Target, DUF5655 domain-containing protein from Clostridium beijerinckii: MIVYTEEDHFKNSSEEIIDLYNRIKEYITSLNDNITIKAKKLEIGFVYNNKIMIDIHLQKRALKIWLSTKWGTIDDSKHLAKDMSKTGHWGNGDYVIQISDDEELEYIFSLIKQVYKIKSNNITY
Starting binder, an antibody Fv with its heavy and light variable domains: VH: EVQLVQSGAEVKKPGESLKISCRGSGYDFTRSYIGWVRQMPGKGLEWMGIIKPKSDRTRYSPSFQGQVTISADKSINTAYLQWSSLKASDTAMYYCARGSFFAPRRRVGFDYWGQGTLVTVSS VL: DIQMTQSPSSLSASVGDRVTITCRASQSIIFYLNWYQQKPGKTPKLLIYAASNLQSGVPSRFSGSGSGTDFTLTISSLQPEDFATYYCQQDLLSFRLSFGQGTKVEIK

A model of the two together, with the target as the first chain:
Amino acid sequence: MIVYTEEDHFKNSSEEIIDLYNRIKEYITSLNDNITIKAKKLEIGFVYNNKIMIDIHLQKRALKIWLSTKWGTIDDSKHLAKDMSKTGHWGNGDYVIQISDDEELEYIFSLIKQVYKIKSNNITY
Amino acid sequence: EVQLVQSGAEVKKPGESLKISCRGSGYDFTRSYIGWVRQMPGKGLEWMGIIKPKSDRTRYSPSFQGQVTISADKSINTAYLQWSSLKASDTAMYYCARGSFFAPRRRVGFDYWGQGTLVTVSS
Amino acid sequence: DIQMTQSPSSLSASVGDRVTITCRASQSIIFYLNWYQQKPGKTPKLLIYAASNLQSGVPSRFSGSGSGTDFTLTISSLQPEDFATYYCQQDLLSFRLSFGQGTKVEIK
């Protein structure tokens, strides 16, 4: 079985994007001690209750962030996320966000918190 | 070794312009941020703004937006703080400081500071 | 903007005392909290970064703790050279930094 690490993903990115990723990672993991990290071949997944809630793809100069929820279930008043139900198969959810700096970071945290609340209320076995 | 060397003390009159400097050495100037911090006599530290020399991106504290200009010249590893028209209330010590935000080492804060530039504005 | 509030604003303590200074953020800053020391007439010096990491060259009597909104700087055994003002500062948002108002530590 091939095991990927976060470090494997850092090789594809700049120091600035790695720093941005780490701030997002630390926010996500601060929400609950039971959130775990699963590095995959192309993405880093954040797992809660045995389901991915967030996927992150590190590019050279950007991050792509998938919010693992059905389109329409979170309040994205700034329209920062793109509706993936129309285009496809990247990530594990209907919301994708692409950023290259921290200007919208507080807002992105608010979206992540909404996904977390959905996942914490929808426990399945 | 990392050093930030600021320009010398200034004595000015109200209405005059001023540009003070902060030269970095001993590190890659373009891989960090330079922050400017004001300390009025007997008071605490106030963040004025920052610049990322690589991209020239600046951000100002709301209290200082429109009051000063922050700039950089990466060809000579220097950041600047500039007033178009000084006021007596601008009398203060002004520090530049280096910020660095690199994974995997976590953010370090302002790890190196310039020696300060005393600006005195009086009639 | 994230407001940083330090407590107390000043304190007096004897050499050898354990000193505790607190810093509260108006919203969660996770662990992106730094502590600085400024002695009278001197430039500020970084003591602690990322809430609990001791900067190189800083004596081990200094330690930091906390996360979220509540943070503490501790001096385990106060020394005469620790007479200074201490500032906390958040850097979660690179372009929206803020300092606490400072805590002055005086030696009895």

Binder residues carry the prefix H: (heavy chain) or L: (light chain), and target residues carry none. Numbers run sequentially along each chain, so they will not match standard antibody numbering.

The site was strongly acidic. Its helices offered Glu15, Glu16, Asp19, Glu26 and Glu106, and a nearby loop added Asp101, Asp102 and Glu103. Arg23 was a lone basic residue in the middle, with Tyr27, Leu105 and Phe109 as less polar surface.

In the starting model the heavy chain answered with positive charge: H:Arg31 paired with Glu15, H:Lys52 with Glu16, H:Arg57 with Asp101, H:Arg59 with Glu103 and H:Arg107 with Asp19. The light chain used its first and third loops, CDR-L1 and CDR-L3, to cover Arg23, Glu26, Tyr27 and the 102 to 109 stretch.

No laboratory binding data support any verdict below; structures and outcomes alike were computed.

## Candidate 1: L:Y32W

This mutation sat in CDR-L1, where L:Tyr32 lay against Arg23. Once L:Y32W was introduced, the interaction between this binder and the target was predicted to weaken, so the starting design remained the best so far. The model gave no trustworthy placement for the new Trp, so its contacts could not be read. Its greater bulk may have fitted poorly, but that is only a guess.

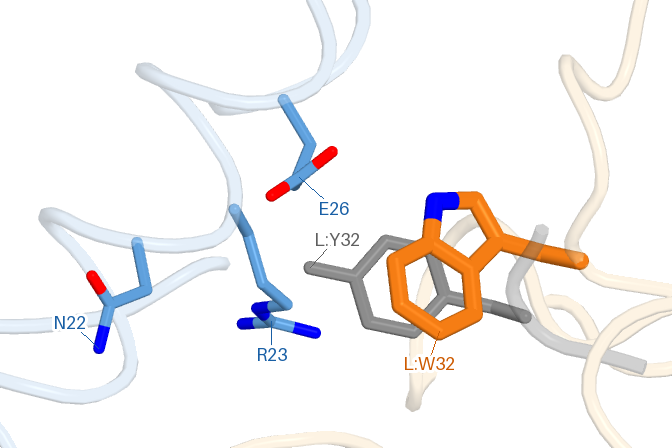
L:Y32W beside target residues Asn22, Arg23 and Glu26, with the old side chain in gray, the new one in orange and the target's residues in blue. The close-ups each come from a single predicted structure, whose polar contacts are dashed; the description keeps to bonds found in a majority of the models.

## Candidate 2: L:S94G

In CDR-L3, L:Ser94 held Asp102 twice, through a backbone hydrogen bond and through its side chain. What happened to binding with L:S94G, according to the prediction, was that it went down, and the mutation was dropped. The new pose was again too uncertain to interpret. One consequence is sure from chemistry: Gly has no side chain, so the hydroxyl's hydrogen bond could not be kept, which probably contributed.

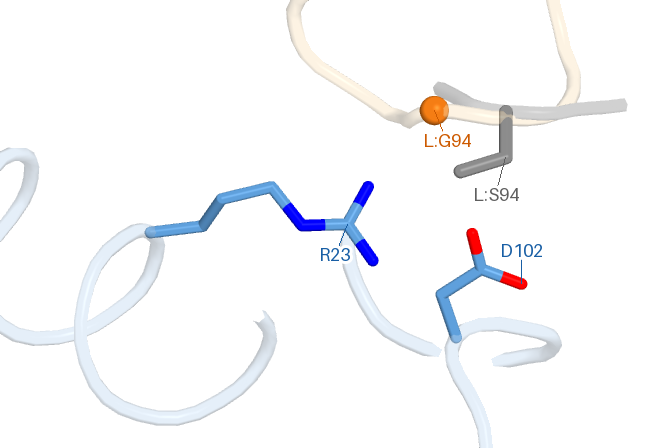
L:S94G and the target residues Arg23 and Asp102.

## Candidate 3: L:F31S

L:Phe31, also in CDR-L1, rested its ring on Glu26. Variant L:F31S was annotated, by prediction, as affinity-enhancing, and it became the best design so far. The new Ser made no lasting contact of its own in this model, while its neighbor L:Tyr32 gained a hydrogen bond to Glu26. A plausible reading is that a greasy ring suited a charged carboxylate poorly, and that removing it favored polar contact nearby.

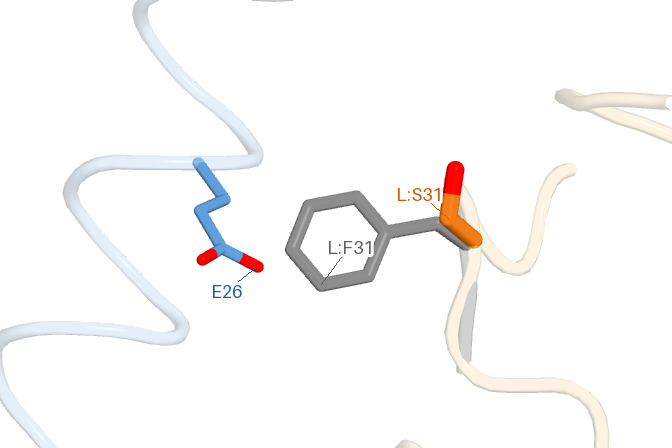
L:F31S next to target residue Glu26.

## Candidate 4: L:I30L

L:Ile30 in CDR-L1 lay over Glu26 and Tyr27. L:I30L was predicted to be, relative to the best design so far, strongly beneficial for binding the target, and it was carried forward. The new Leu touched the same two residues, so its own contacts do not explain so large a gain.

Changes appeared farther away, in CDR-H3: H:Arg105 formed a salt bridge with Glu7 and lay against Phe10 and Ile18. In exchange, H:Ala103 lost its contact with Ile18, and L:Leu92 lost Phe109. The added charge pairing may have helped.

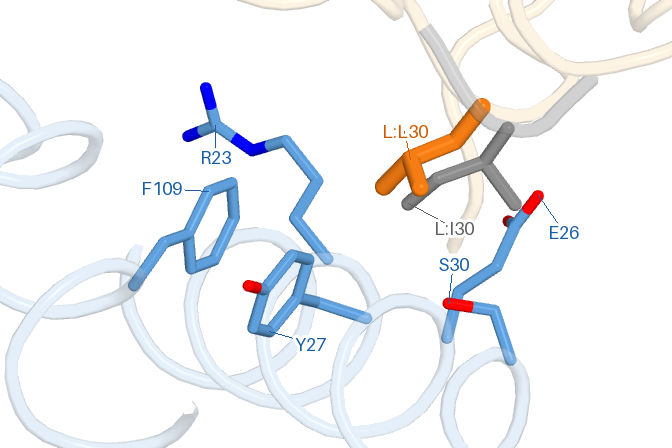
L:I30L with target residues Arg23, Glu26, Tyr27, Ser30 and Phe109.

## Candidate 5: L:L93Y

L:Leu93 in CDR-L3 covered Leu105 and Glu106. Once L:L93Y was introduced, the interaction between this binder and the target was predicted to strengthen, and the mutation was kept. The Tyr held both earlier contacts and added Phe109. Its larger aromatic side chain probably covered more of this mostly nonpolar patch.

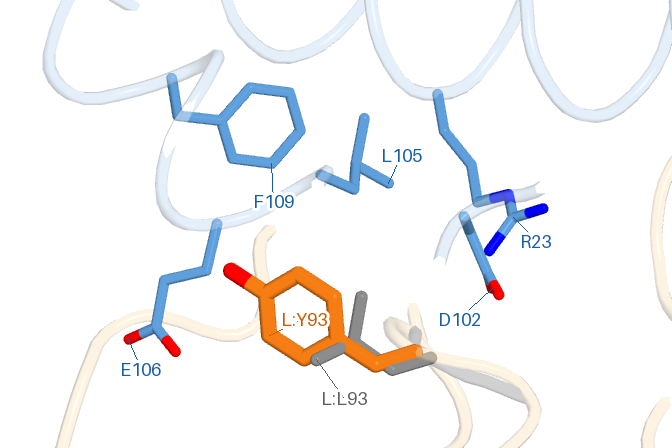
L:L93Y among target residues Arg23, Asp102, Leu105, Glu106 and Phe109.

## Candidate 6: L:Y93D

The same position was changed again, this time replacing the Tyr that touched Leu105, Glu106 and Phe109. What happened to binding with L:Y93D was that it was predicted to go down sharply, and L:Tyr93 stayed. The Asp gave up all three contacts and sat against Asp102 instead, while L:Leu92 lost its packing on Arg23. A small acid here likely sacrificed nonpolar cover and placed negative charge beside negative charge.

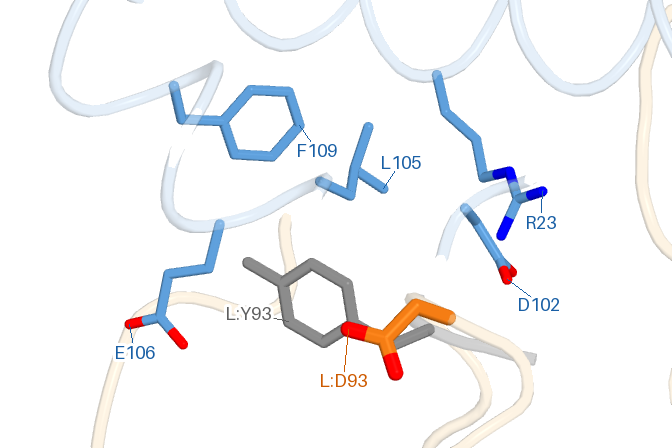
L:Y93D near target residues Arg23, Asp102, Leu105, Glu106 and Phe109.

## Candidate 7: H:K52Y

H:Lys52 in CDR-H2 formed a salt bridge with Glu16. Variant H:K52Y was annotated as affinity-preserving, again a prediction, and the best design so far was left as it was. The Tyr kept touching Glu16 but without the charge pairing. Elsewhere, H:Arg59 gained a salt bridge with Asp101, H:Phe101 met Glu15 and L:Phe95 met Glu103. These gains may have offset the lost pairing.

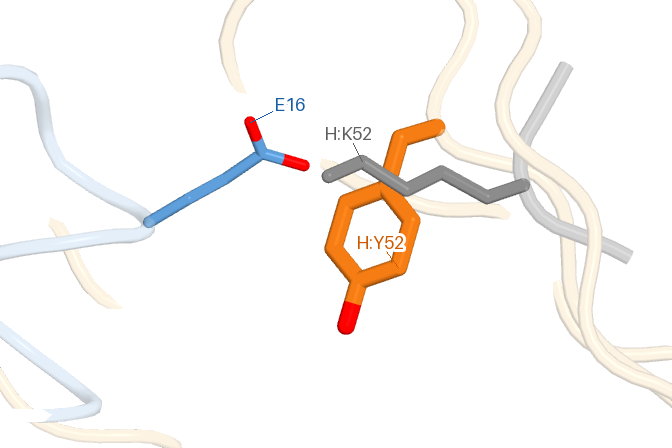
H:K52Y at target residue Glu16.

## Candidate 8: L:L30A

This mutation returned to L:Leu30, which covered Glu26 and Tyr27. L:L30A was predicted to be, relative to the best design so far, severely detrimental to binding the target, and it was not adopted. The Ala still reached Glu26 but no longer Tyr27, and H:Lys52 lost its salt bridge with Glu16. The short side chain probably left too little nonpolar surface against the Tyr.

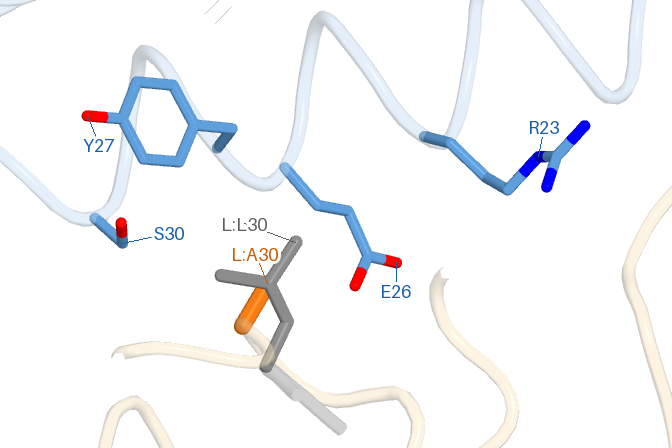
L:L30A with target residues Arg23, Glu26, Tyr27 and Ser30.

## Candidate 9: L:Y93R

L:Tyr93, with its contacts to Leu105, Glu106 and Phe109, was tested against a positive charge. Once L:Y93R was introduced, the interaction between this binder and the target was predicted to weaken, so the Tyr was retained.

On paper the Arg did well: a salt bridge with Glu106, hydrogen bonds to the backbone of Asp102 and Glu103, and contact with Leu105. Yet Phe109 was lost, as were L:Arg96's salt bridge with that same Glu106, H:Arg107's backbone hydrogen bond to Asp19 and L:Leu92's packing on Arg23, though L:Leu92 did pick up Leu105. The new charge pairing perhaps replaced an old one more than it added to it.

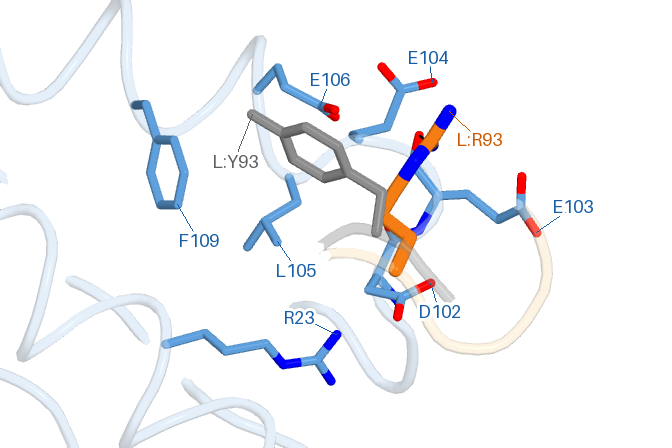
L:Y93R surrounded by target residues Arg23, Asp102, Glu103, Glu104, Leu105, Glu106 and Phe109.

## Candidate 10: H:R105Y

H:Arg105 in CDR-H3 paired with Glu7, lay on Phe10 and Ile18, and made a backbone hydrogen bond to Asn22. What happened to binding with H:R105Y was that it was predicted to stay put, and the Arg was kept. The Tyr lost Glu7 and Phe10, held Ile18 and the backbone bond, and gained Glu15. The retained contacts may be enough here, which cautions against crediting the Glu7 salt bridge too heavily.

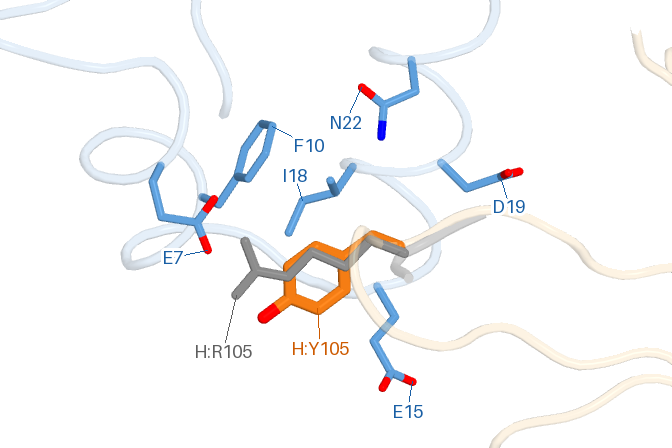
H:R105Y facing target residues Glu7, Phe10, Glu15, Ile18, Asp19 and Asn22.

## Candidate 11: L:L30D

L:Leu30, over Glu26 and Tyr27, was next swapped for an acid. Variant L:L30D was annotated as affinity-lowering, a computed label, and it was set aside. The Asp sat against Glu26, like charge to like, and lost Tyr27.

The whole pose shifted too. H:Lys52 moved from Glu16 to Glu103, H:Arg57 lost Asp101 and came near Lys78, H:Arg59 lost Glu103, and H:Tyr33 gained a hydrogen bond to Asp102. Repulsion from Glu26 probably contributed, though the shift makes its share hard to judge.

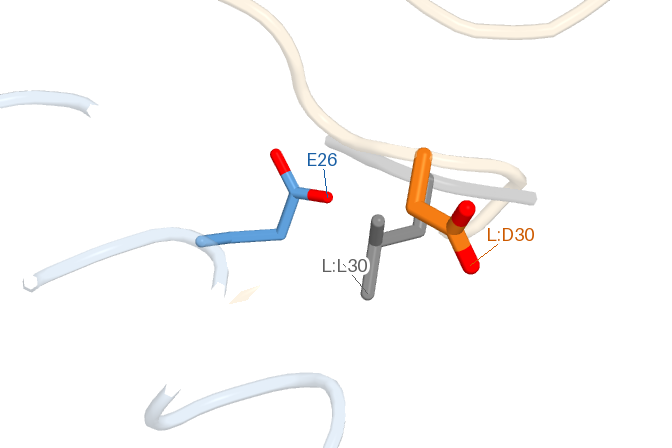
L:L30D at target residue Glu26, with the old binder laid onto the new pose.

## Candidate 12: L:Y32E

By now L:Tyr32 both lay against Arg23 and hydrogen-bonded to Glu26. L:Y32E was predicted to be, relative to the best design so far, strongly detrimental to binding the target, and the Tyr stayed. The Glu did form a salt bridge with Arg23, but it also faced Glu26 with like charge where a hydrogen bond had been. L:Leu92 lost Arg23, while L:Phe95 gained Glu103. The repulsion and lost bond likely outweighed the new pairing.

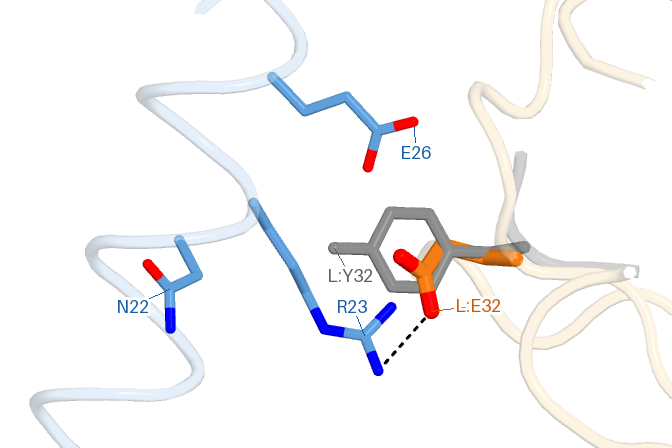
L:Y32E between target residues Asn22, Arg23 and Glu26.

## Candidate 13: L:Q27M

L:Gln27 in CDR-L1 hydrogen-bonded to Glu106. Once L:Q27M was introduced, the interaction between this binder and the target was predicted to persist unaltered, and the Gln was kept. The Met made only glancing contact with Glu106. That hydrogen bond therefore seems to have contributed little.

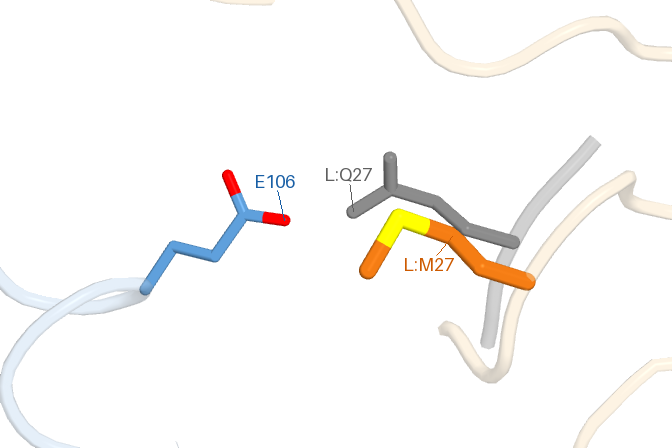
L:Q27M near target residue Glu106.

## Candidate 14: H:R106V

H:Arg106 in CDR-H3 only grazed Asp19 and Glu26. What happened to binding with H:R106V was that it, too, was predicted to stay put, and the design did not change. The Val had no lasting contact, H:Arg107 lost its backbone hydrogen bond to Asp19, and L:Phe95 gained Glu103. A side chain that did so little was probably easy to replace.

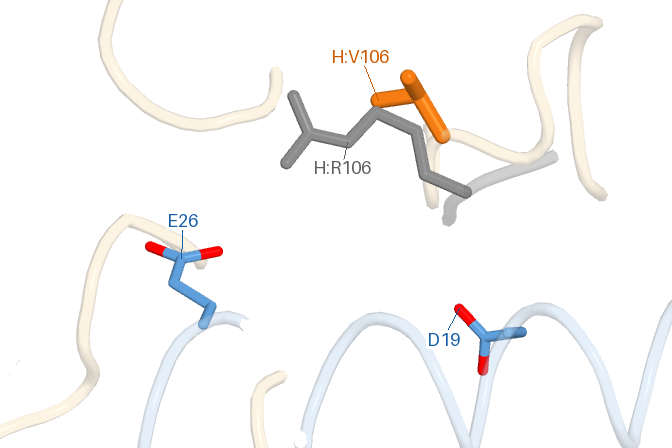
H:R106V alongside target residues Asp19 and Glu26.

## Candidate 15: L:S31H

L:Ser31 had by this stage settled into two hydrogen bonds with Glu26, one from its backbone and one from its side chain. Variant L:S31H was annotated as affinity-lowering, once more by prediction, and the Ser was retained. The His lay against Glu26 without either bond, and H:Arg107 lost its backbone bond to Asp19. As with the original Phe, a ring here seems a poorer partner for Glu26 than a small polar residue.

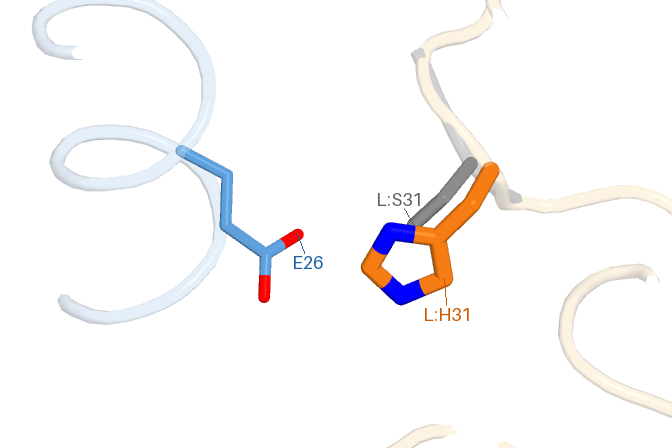
L:S31H and target residue Glu26.

## Candidate 16: L:L30W

L:Leu30 still covered Glu26 and Tyr27 when the largest side chain was tried there. L:L30W was predicted to be, relative to the best design so far, highly detrimental to binding the target, and it was rejected. The pose was too uncertain to show what the Trp touched. Excess bulk is a reasonable suspicion, not a demonstrated cause.

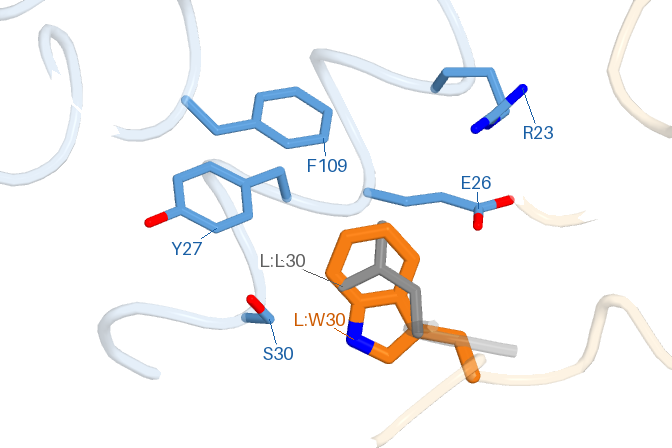
L:L30W with target residues Arg23, Glu26, Tyr27, Ser30 and Phe109.

## Candidate 17: L:L30F

The last mutation put a smaller ring at the same spot over Glu26 and Tyr27. Once L:L30F was introduced, the interaction between this binder and the target was predicted to weaken greatly, and L:Leu30 stayed. The Phe kept both contacts and added Ser30, and H:Arg59 also touched Glu103. However, L:Gln27 lost its hydrogen bond to Glu106, and L:Ser31 lost its backbone bond to Glu26. The ring's size may have disturbed its neighbors; more contact did not mean a better prediction.

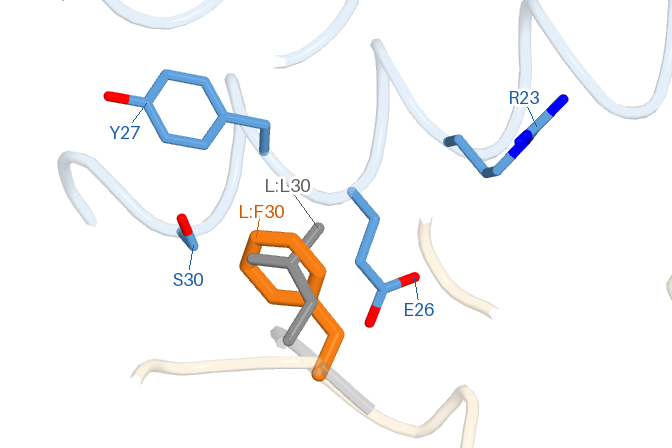
L:L30F by target residues Arg23, Glu26, Tyr27 and Ser30.

## The final design

The best design overall combined L:F31S, L:I30L and L:L93Y, and was predicted to bind far better than the start.

Final binder sequence: VH: EVQLVQSGAEVKKPGESLKISCRGSGYDFTRSYIGWVRQMPGKGLEWMGIIKPKSDRTRYSPSFQGQVTISADKSINTAYLQWSSLKASDTAMYYCARGSFFAPRRRVGFDYWGQGTLVTVSS VL: DIQMTQSPSSLSASVGDRVTITCRASQSILSYLNWYQQKPGKTPKLLIYAASNLQSGVPSRFSGSGSGTDFTLTISSLQPEDFATYYCQQDLYSFRLSFGQGTKVEIK

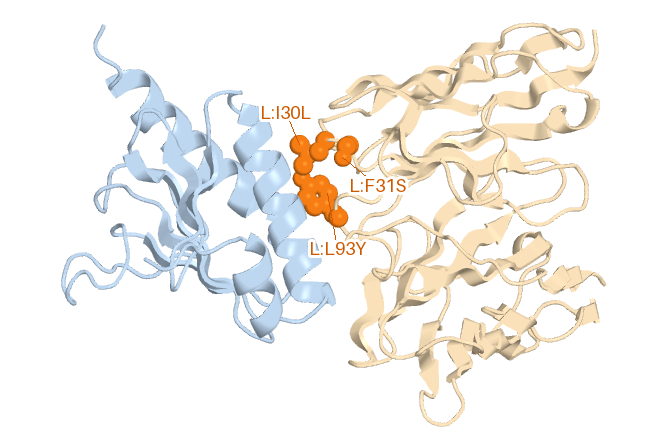
The whole final complex, with the target in pale blue, the binder in pale orange and the side chains that differ from the start as orange spheres.

## What this target wants from a binder

The predictions favor a light chain fitted closely to the Arg23, Glu26 and Tyr27 region. L:30 was the most demanding position: Leu was preferred over Ile, Ala, Asp, Phe and Trp, which suggests a mid-sized aliphatic of a particular shape. At L:31 a small polar Ser did better than Phe or His beside Glu26. At L:32 Tyr did better than Trp or Glu, in keeping with its double role at Arg23 and Glu26.

In CDR-L3, L:93 favored an aromatic Tyr across Leu105, Glu106 and Phe109, over Leu, Asp or Arg. L:94 favored Ser over Gly, the only alternative tried, at Asp102.

The heavy chain's basic residues suit the acidic surface, but they were not equally critical. Single replacements at H:52, H:105 and H:106 were predicted to be neutral, as was one at L:27. H:Arg57, H:Arg59 and H:Arg107 kept salt bridges in the final model but were never varied, so their importance is inferred from charge alone.

What to avoid, on these predictions, is acid at L:30, L:32 or L:93, rings at L:30 or L:31, and the assumption that a new salt bridge must help: those gained by L:Y32E and L:Y93R came with losses elsewhere and a worse predicted result.